# Redesigning a Minibinder Against the Dethiobiotin Synthetase BioD

The target is ATP-dependent dethiobiotin synthetase BioD from Gammaproteobacteria.

Target sequence: MVYFIAGTDTDSGKTLVASSLLHLASKQGTTLGVKPIASGCEQTPAGLRNSDALALMAESNLNLNYDRVNPFAFAPAIAPHIAAKQVGISLNADLVSAHLKTLPLNEVDFALVKAPVAGDCR

Starting binder, the first reference: RRFYLEIFNEKDGDIDYVVLRLKDENGNILDQEGIPNAILEDYDPETGYVYIYFKKTKKIERFKIIQQ

Co-folded model of the target and the binder:
């Protein structure tokens, strides 16, 4: 079962809802939460990191590498498609969908994809 | 297996909660959790649109929950 939560990245309530849903579902079966696109990521020794992606990983009981959870991570706190262009990436729905198809989203009991609204992807 | 999500308002004393409830395909409640100090302003399960007011930030957040 795959849930898709869409909205702007600036609001903390969506992360709380997403994390709560993963927490509830983790008591019932296998879970995977992903955030494929994130801007305003923090630079760390391990690379760019997004706090929402880390929160989803913490509530997921299927362990994936960060880069599988958040493949399109960008440092500037701006619209993701603009940030992607600054590093030579044309961010679009096909690119994101292709990544999601590599993930075991249909194999877990509960999958959650947190993404910006469709207009932010272009 | 298939999960169903139910979202509704509840009040415990003076605290408003938005309750997130997971149910199985037979309608049995599997588990639930309350988000404190929040009010569900609207939820349309057919469109998936959800509007939640968060008292801490004093913002209504709009998002869409889509089941596939």
């Amino acid at each position: 079962m795959v849930y898709f939560i869409a909205g702007t990245d600036t609001d903390s309530g969506k992360t709380l809802v997403a994390s709560s849903l993963l927490h509830l579902a983790s008591k019932q079966g296998t879970t995977l939460g992903v955030k494929p696109i994130a801007s305003g990521c923090e630079q760390t020794p391990a690379g760019l990191r997004n706090s929402d992606a880390l929160a989803l990983m913490a509530e997921s009981n299927l362990n994936l590498n960060y880069d599988r959870v958040n493949p399109f991570a960008f440092a500037p706190a701006i619209a993701p498609h603009i940030a992607a262009k600054q590093v030579g990436i044309s961010l679009n729905a096909d690119l994101v969908s292709a990544h999601l198809k590599t993930l075991p989203l249909n194999e877990v009991d509960f999958a959650l994809v947190k993404a910006p609204v469709a207009g932010d992807c272009r | 297996r298939r999960f169903y999500l139910e979202i509704f308002n509840e009040k415990d004393g003076d605290i408003d909660y938005v309750v997130l409830r997971l149910k199985d395909e037979n309608g049995n409640i599997l588990d639930q959790e309350g988000i404190p100090n929040a009010i569900l302003e609207d939820y349309d399960p057919e469109t998936g649109y959800v509007y939640i007011y968060f008292k801490k930030t004093k913002k209504i957040e709009r998002f869409k929950i889509i089941q596939q």

The structures and binding effects in these notes are all computational inferences; none was observed in an experiment.

## Leucine in place of Ile35, lysine in place of Gln67

Both changes fell on strands of the binder. Ile35 lay against the target's Leu16 and Val17, and Gln67 rested on the target's Met1 and Tyr3.

Next to the reference, this candidate was predicted to bind equally well, so the reference stayed as it was. In the model, Leu35 kept Leu16 but lost Val17, while Lys67 still covered Met1 and Tyr3. Both swaps probably passed because each preserved the general character of its contact: one greasy side chain for another, and one long polar chain for another.

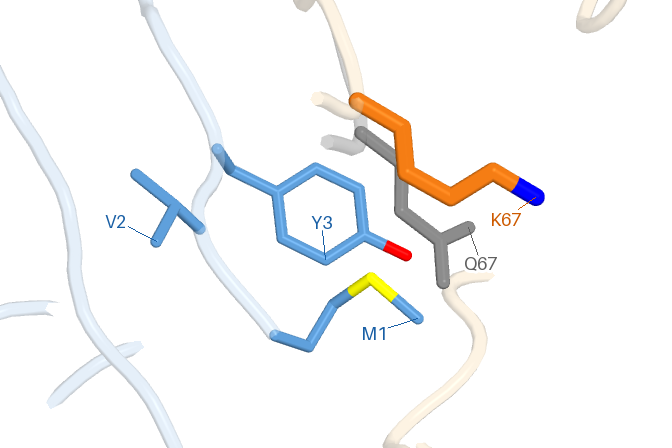
Close-up of lysine in place of Gln67, near the target's Met1, Val2 and Tyr3 (old side chain gray, new one orange, target residues blue). Each close-up shows one of several predicted models, with close polar atoms joined by dashes; the text goes by what most predictions agree on, which may be fewer bonds.

## Tyrosine in place of Phe3, methionine in place of Leu30

Phe3, in a loop near the binder's start, touched the target's Gln28, Asp109 and Phe110, and its backbone hydrogen-bonded to the target's Tyr3. Leu30, on a strand, lay against the target's Gln28 and made a backbone hydrogen bond to it.

The candidate was predicted to underperform the reference by a wide margin, and it was dropped. The model could not place it reliably, so there are no new contacts to read. Tyrosine adds a polar hydroxyl to a ring that had been wholly nonpolar, which may have cost something, but the two changes cannot be separated.

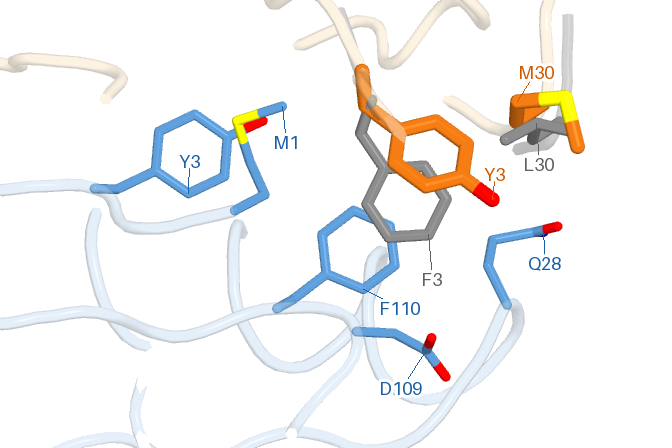
Close-up of tyrosine in place of Phe3 and methionine in place of Leu30, with the target's Met1, Tyr3, Gln28, Asp109 and Phe110.

## Lysine in place of Arg2, methionine in place of Ile52

Arg2, in the loop at the binder's start, rested on the target's Met1. Ile52, on a strand, only grazed the target's Val17.

Together these changes appeared to improve predicted binding, and both were carried forward. Lys2 kept the contact with Met1 and the positive charge. Met52 now lay properly against Val17, perhaps because its longer nonpolar chain reaches further than isoleucine's. That gain is the visible difference, though the pair was never split.

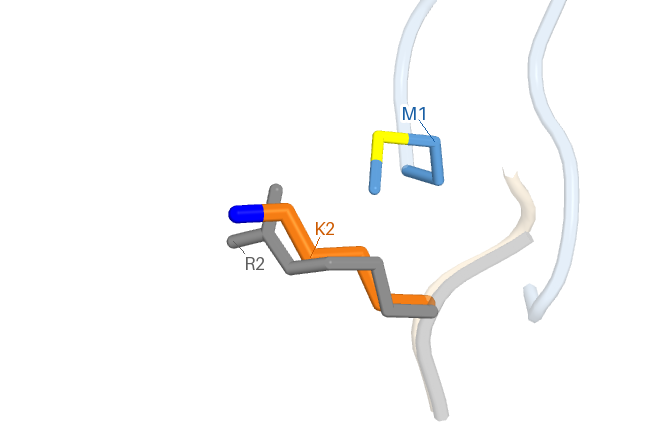
Close-up of lysine in place of Arg2, with the target's Met1.

## Phenylalanine in place of Arg62, glutamate in place of Phe63

These neighbors share a strand. Arg62 came just within reach of the target's Gly7, while Phe63 covered the target's Lys14 and Val17.

For this binder, the pair was predicted to hinder binding severely, and the reference did not change. No dependable pose came out of the model. A likely contributor is the loss of the aromatic ring at 63: glutamate could in principle attract Lys14, but its charge is a poor partner for the nonpolar Val17.

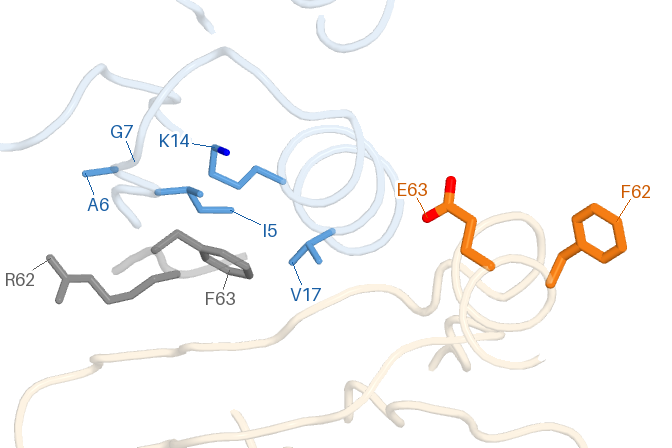
Phenylalanine in place of Arg62 and glutamate in place of Phe63, laid onto the earlier design's pose, with the target's Ile5, Ala6, Gly7, Lys14 and Val17.

## Asparagine in place of Leu20, tryptophan in place of Gln67

Leu20, on a strand, sat against the target's Val17 and Leu21. Gln67 covered the target's Met1 and Tyr3 and also hydrogen-bonded to Tyr3.

Here the predicted call was binding down, and by a large amount; neither change was kept. Again the complex could not be placed with any certainty. Asparagine is polar and would suit two greasy target residues badly, while tryptophan is far bulkier than glutamine. Either could have done the damage.

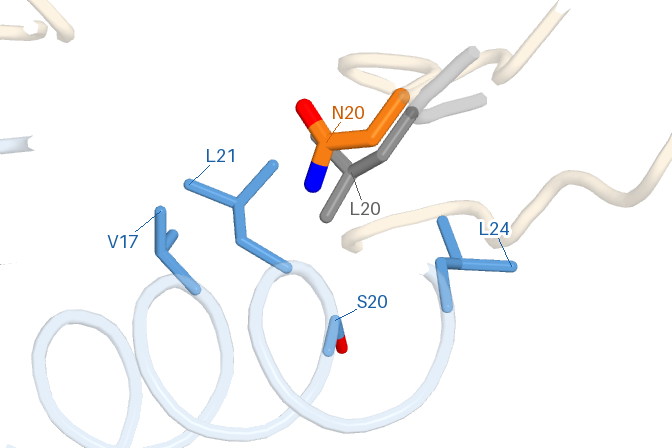
Close-up of asparagine in place of Leu20, with the target's Val17, Ser20, Leu21 and Leu24.

## Histidine in place of Glu61, methionine in place of Phe63

Glu61, on a strand, formed a salt bridge with the target's Lys14 and hydrogen bonds to the backbone of Gly13 and Lys14. It also sat close to the target's Asp11, which carries the same charge. Phe63 lay on Lys14 and Val17.

Against the target, this candidate was predicted to perform worse than the reference, which was retained. His61 gained a hydrogen bond to Asp11 but lost the links to Lys14. Met63 kept its predecessor's contacts and added Ile5. The lost salt bridge is a plausible cost, since histidine cannot supply glutamate's negative charge. Lys59 of the binder also lost its salt bridge with Asp11.

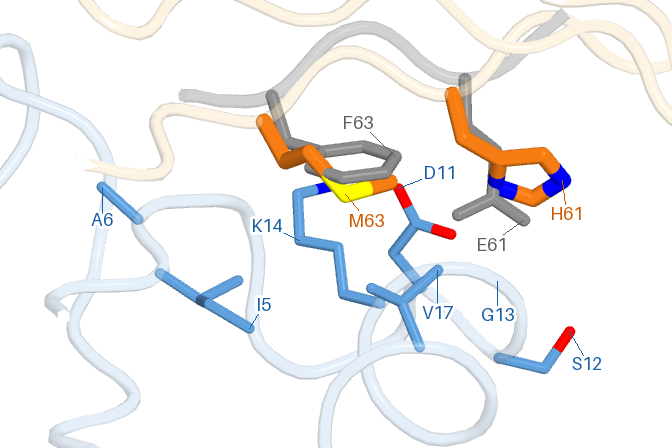
Close-up of histidine in place of Glu61 and methionine in place of Phe63, with the target's Ile5, Ala6, Asp11, Ser12, Gly13, Lys14 and Val17.

## Isoleucine in place of Glu33, leucine in place of Ile35

Both residues sit on the same strand. Glu33 lay against the target's Leu24, and Ile35 against the target's Val17.

Next to the reference, the candidate was predicted to bind better, and both changes were carried forward. Ile33 still met Leu24, and Leu35 now met Leu16 instead of Val17. A nonpolar side chain should suit Leu24 better than a charged one. The same leucine at 35 had been part of a neutral pair earlier, which hints that position 33 mattered here, but does not prove it.

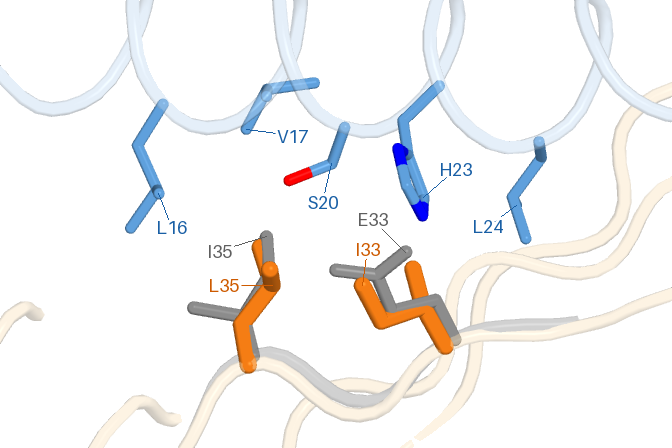
Close-up of isoleucine in place of Glu33 and leucine in place of Ile35, with the target's Leu16, Val17, Ser20, His23 and Leu24.

## Isoleucine in place of Leu5, lysine in place of Gln67

Leu5, on the first strand, touched the target's Tyr3 and Leu21 and made a backbone hydrogen bond to Tyr3. Gln67 lay on Met1 and Tyr3, with a hydrogen bond to the latter.

This candidate was predicted to outperform the reference, and it became the new one with both changes aboard. Ile5 kept its side-chain contacts and added the target's Phe110, although the backbone hydrogen bond was no longer seen. Lys67 held Met1 and Tyr3 without the hydrogen bond. The extra nonpolar contact may explain the gain, but the pair leaves the credit shared.

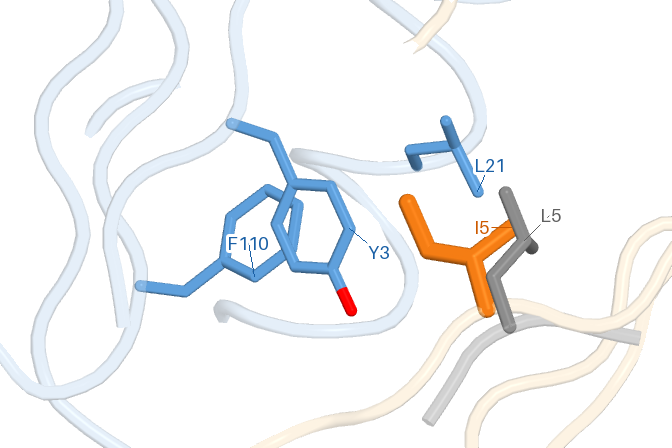
Close-up of isoleucine in place of Leu5, with the target's Tyr3, Leu21 and Phe110.

## Methionine in place of Glu61, histidine in place of Lys67

Glu61 still held its salt bridge with the target's Lys14 and its hydrogen bonds to the backbone of Gly13 and Lys14. Lys67 covered Met1 and Tyr3.

The pair appeared to impair predicted binding, and the reference stood. Met61 touched Asp11, Gly13 and Lys14, and His67 kept both of its neighbors. Contact alone was evidently not enough: methionine has no charge to offer Lys14, which probably accounts for part of the loss.

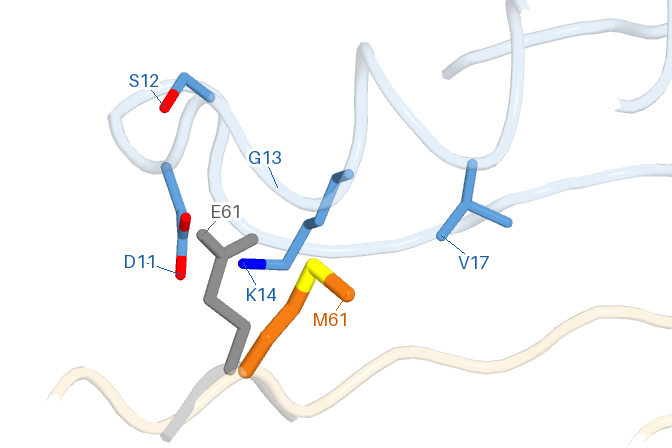
Close-up of methionine in place of Glu61, with the target's Asp11, Ser12, Gly13, Lys14 and Val17.

## Phenylalanine in place of Asp31, glutamate in place of Phe63

Asp31, on a strand, lay against the target's Leu24. Phe63 was in its usual place over Lys14 and Val17.

For this binder, the combination was predicted to hinder binding strongly, so nothing was kept. The model offered no pose worth interpreting. Glutamate at 63 had already featured in one heavy predicted loss, and its poor match to Val17 is again a reasonable suspect, though phenylalanine at 31 cannot be cleared.

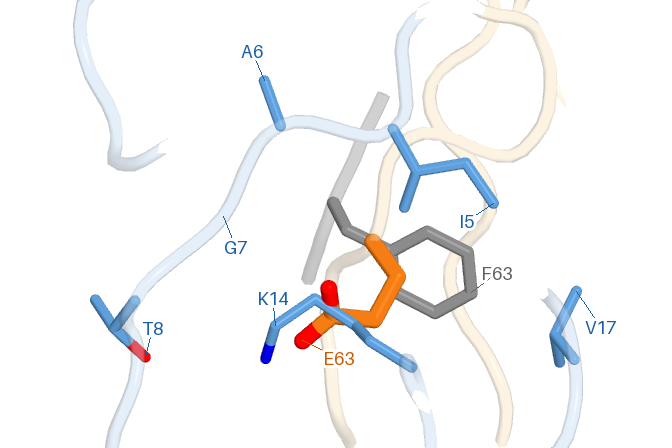
Glutamate in place of Phe63, laid onto the earlier design's pose, with the target's Ile5, Ala6, Gly7, Thr8, Lys14 and Val17.

## Methionine in place of Phe54, proline in place of Ile65

Phe54, on a strand, rested on the target's Gly13. Ile65, on the binder's last strand, touched the target's Ile5.

The predicted call was binding sharply down, and the reference was unchanged. The new complex had no reliable placement. Proline is the likelier culprit, because it lacks the backbone N–H that strands use for hydrogen bonding, but the change at 54 came with it.

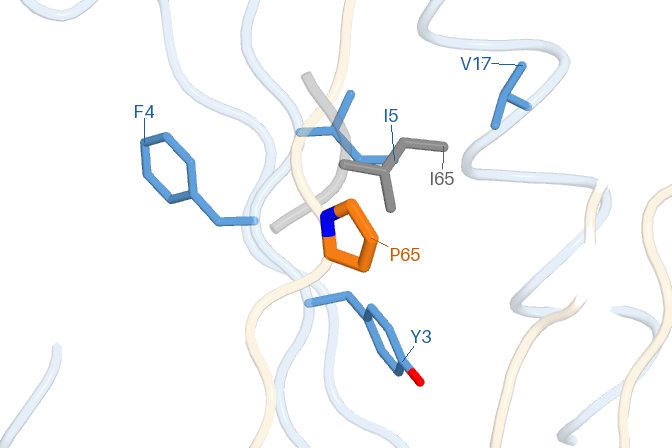
Close-up of proline in place of Ile65, with the target's Tyr3, Phe4, Ile5 and Val17.

## Threonine in place of Arg62, phenylalanine in place of Gln68

Arg62 barely reached the target's Gly7. Gln68, at the binder's end, lay on the target's Val2 and Phe4 and paired with Val2 backbone to backbone.

Against the target, the candidate was predicted to do worse than the reference, which remained in place. Thr62 had no lasting contact with the target, whereas Phe68 kept everything Gln68 had. The contacts do not explain the size of the drop; losing arginine's positive charge may have played a part.

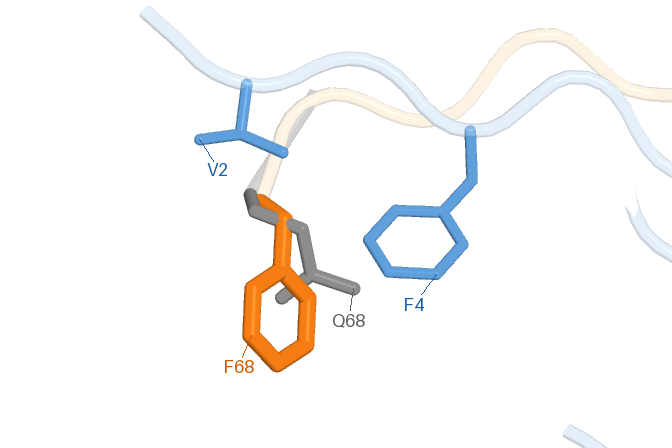
Close-up of phenylalanine in place of Gln68, with the target's Val2 and Phe4.

## Asparagine in place of Glu61, valine in place of Phe63

Glu61 supplied the salt bridge to the target's Lys14 and the backbone hydrogen bonds described earlier; Phe63 covered Lys14 and Val17.

Next to the reference, this candidate was predicted to bind much worse, and it was set aside. Asn61 touched only Gly13, and Val63 only Lys14. Asparagine is uncharged and valine is much smaller than phenylalanine, so both charge pairing and nonpolar cover were probably lost.

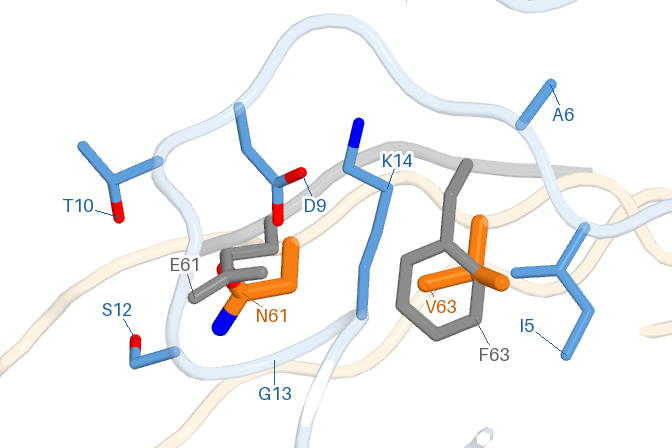
Close-up of asparagine in place of Glu61 and valine in place of Phe63, with the target's Ile5, Ala6, Asp9, Thr10, Ser12, Gly13 and Lys14.

## Glutamate in place of Gln32, histidine in place of Phe54

Gln32, on a strand, made only marginal contact with the target's Leu24. Phe54 rested on Gly13.

The candidate was predicted to underperform the reference, and neither change was adopted. Glu32 stayed marginal, and His54 barely met Gly13. Histidine's smaller, more polar ring may cover this spot less well. Contacts were also lost elsewhere, including that of Met52 with the target's Val17 and the salt bridge between Lys59 and the target's Asp11.

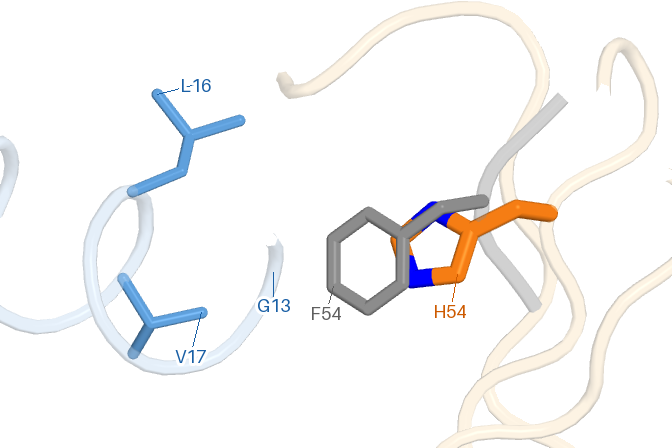
Close-up of histidine in place of Phe54, with the target's Gly13, Leu16 and Val17.

## Alanine in place of Phe54, isoleucine in place of Gln68

Phe54 again covered Gly13, and Gln68 again held Val2 and Phe4.

These changes appeared to impair predicted binding badly, and the reference was kept. Ala54 no longer met the target in any steady way, while Ile68 preserved all of its predecessor's contacts. The simplest inference is that alanine is too small to replace the ring, although the pair was not separated.

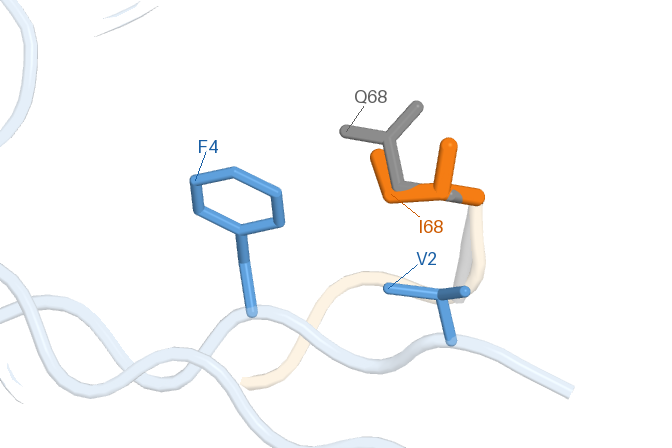
Close-up of isoleucine in place of Gln68, with the target's Val2 and Phe4.

## Leucine in place of Lys23, alanine in place of Tyr51

Both residues sit on strands, and neither had a steady contact with the target.

For this binder, the pair was predicted to help, and both changes were carried forward. Leu23 and Ala51 did not touch the target either, and a few contacts elsewhere disappeared, among them the one between Ile5 and Phe110. The contacts therefore do not explain the improvement.

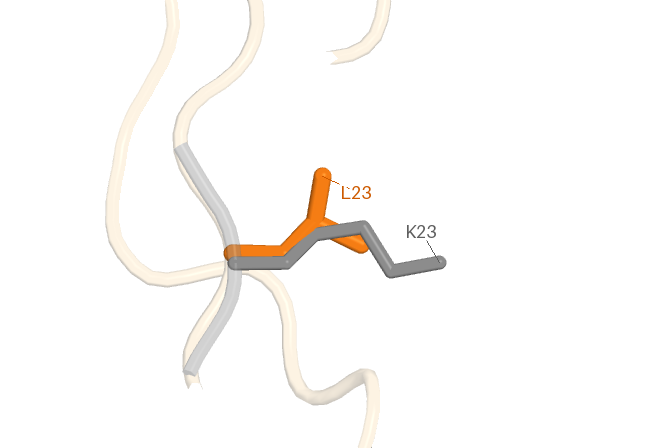
Close-up of leucine in place of Lys23, where no target residue is close enough to be drawn.

## The overall best

That last candidate was the overall best, predicted to bind far better than the starting design. It carries Lys2, Ile5, Leu23, Ile33, Leu35, Ala51, Met52 and Lys67.

Final binder sequence: RKFYIEIFNEKDGDIDYVVLRLLDENGNILDQIGLPNAILEDYDPETGYVAMYFKKTKKIERFKIIKQ

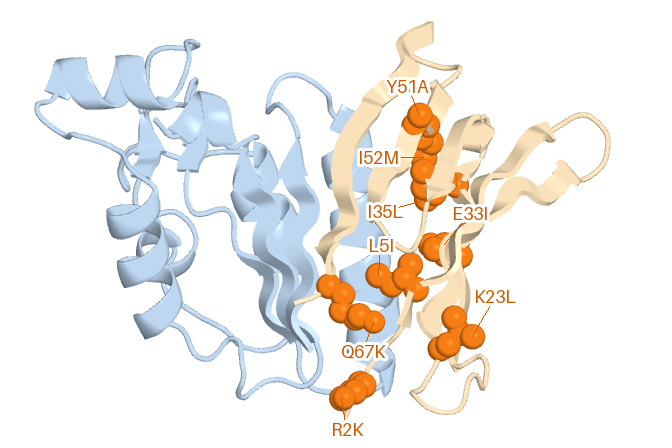
The whole final complex, with the target pale blue, the binder pale orange, and the side chains that differ from the start shown as orange spheres.

## What this target wants from a binder

The predictions favor a nonpolar surface with a few well-placed charges. Positions 5, 20, 33, 35 and 52 face greasy target residues such as Leu16, Val17, Leu21 and Leu24, and call for aliphatic side chains or methionine. Leucine and isoleucine both served at 35, while polar asparagine at 20 belonged to a badly failing pair.

Position 63 favors phenylalanine over Lys14 and Val17: candidates with glutamate, methionine or valine there were all predicted to be worse. Position 54 likewise favors phenylalanine over methionine, histidine or alanine. Position 61 favors glutamate, which pairs with Lys14 despite nearby Asp11; histidine, methionine and asparagine all came with losses. Each of these changes had a partner, so the evidence is consistent rather than isolated.

At the edge, lysine suits positions 2 and 67, beside Met1 and Tyr3. Phe3 and Leu30 are best left alone, as is Gln68, since keeping its contacts did not rescue either replacement pair. Avoid proline at 65, and be wary of removing Arg62. Finally, positions away from the target, such as 23 and 51, can still matter in the predictions, even when the contacts cannot say why.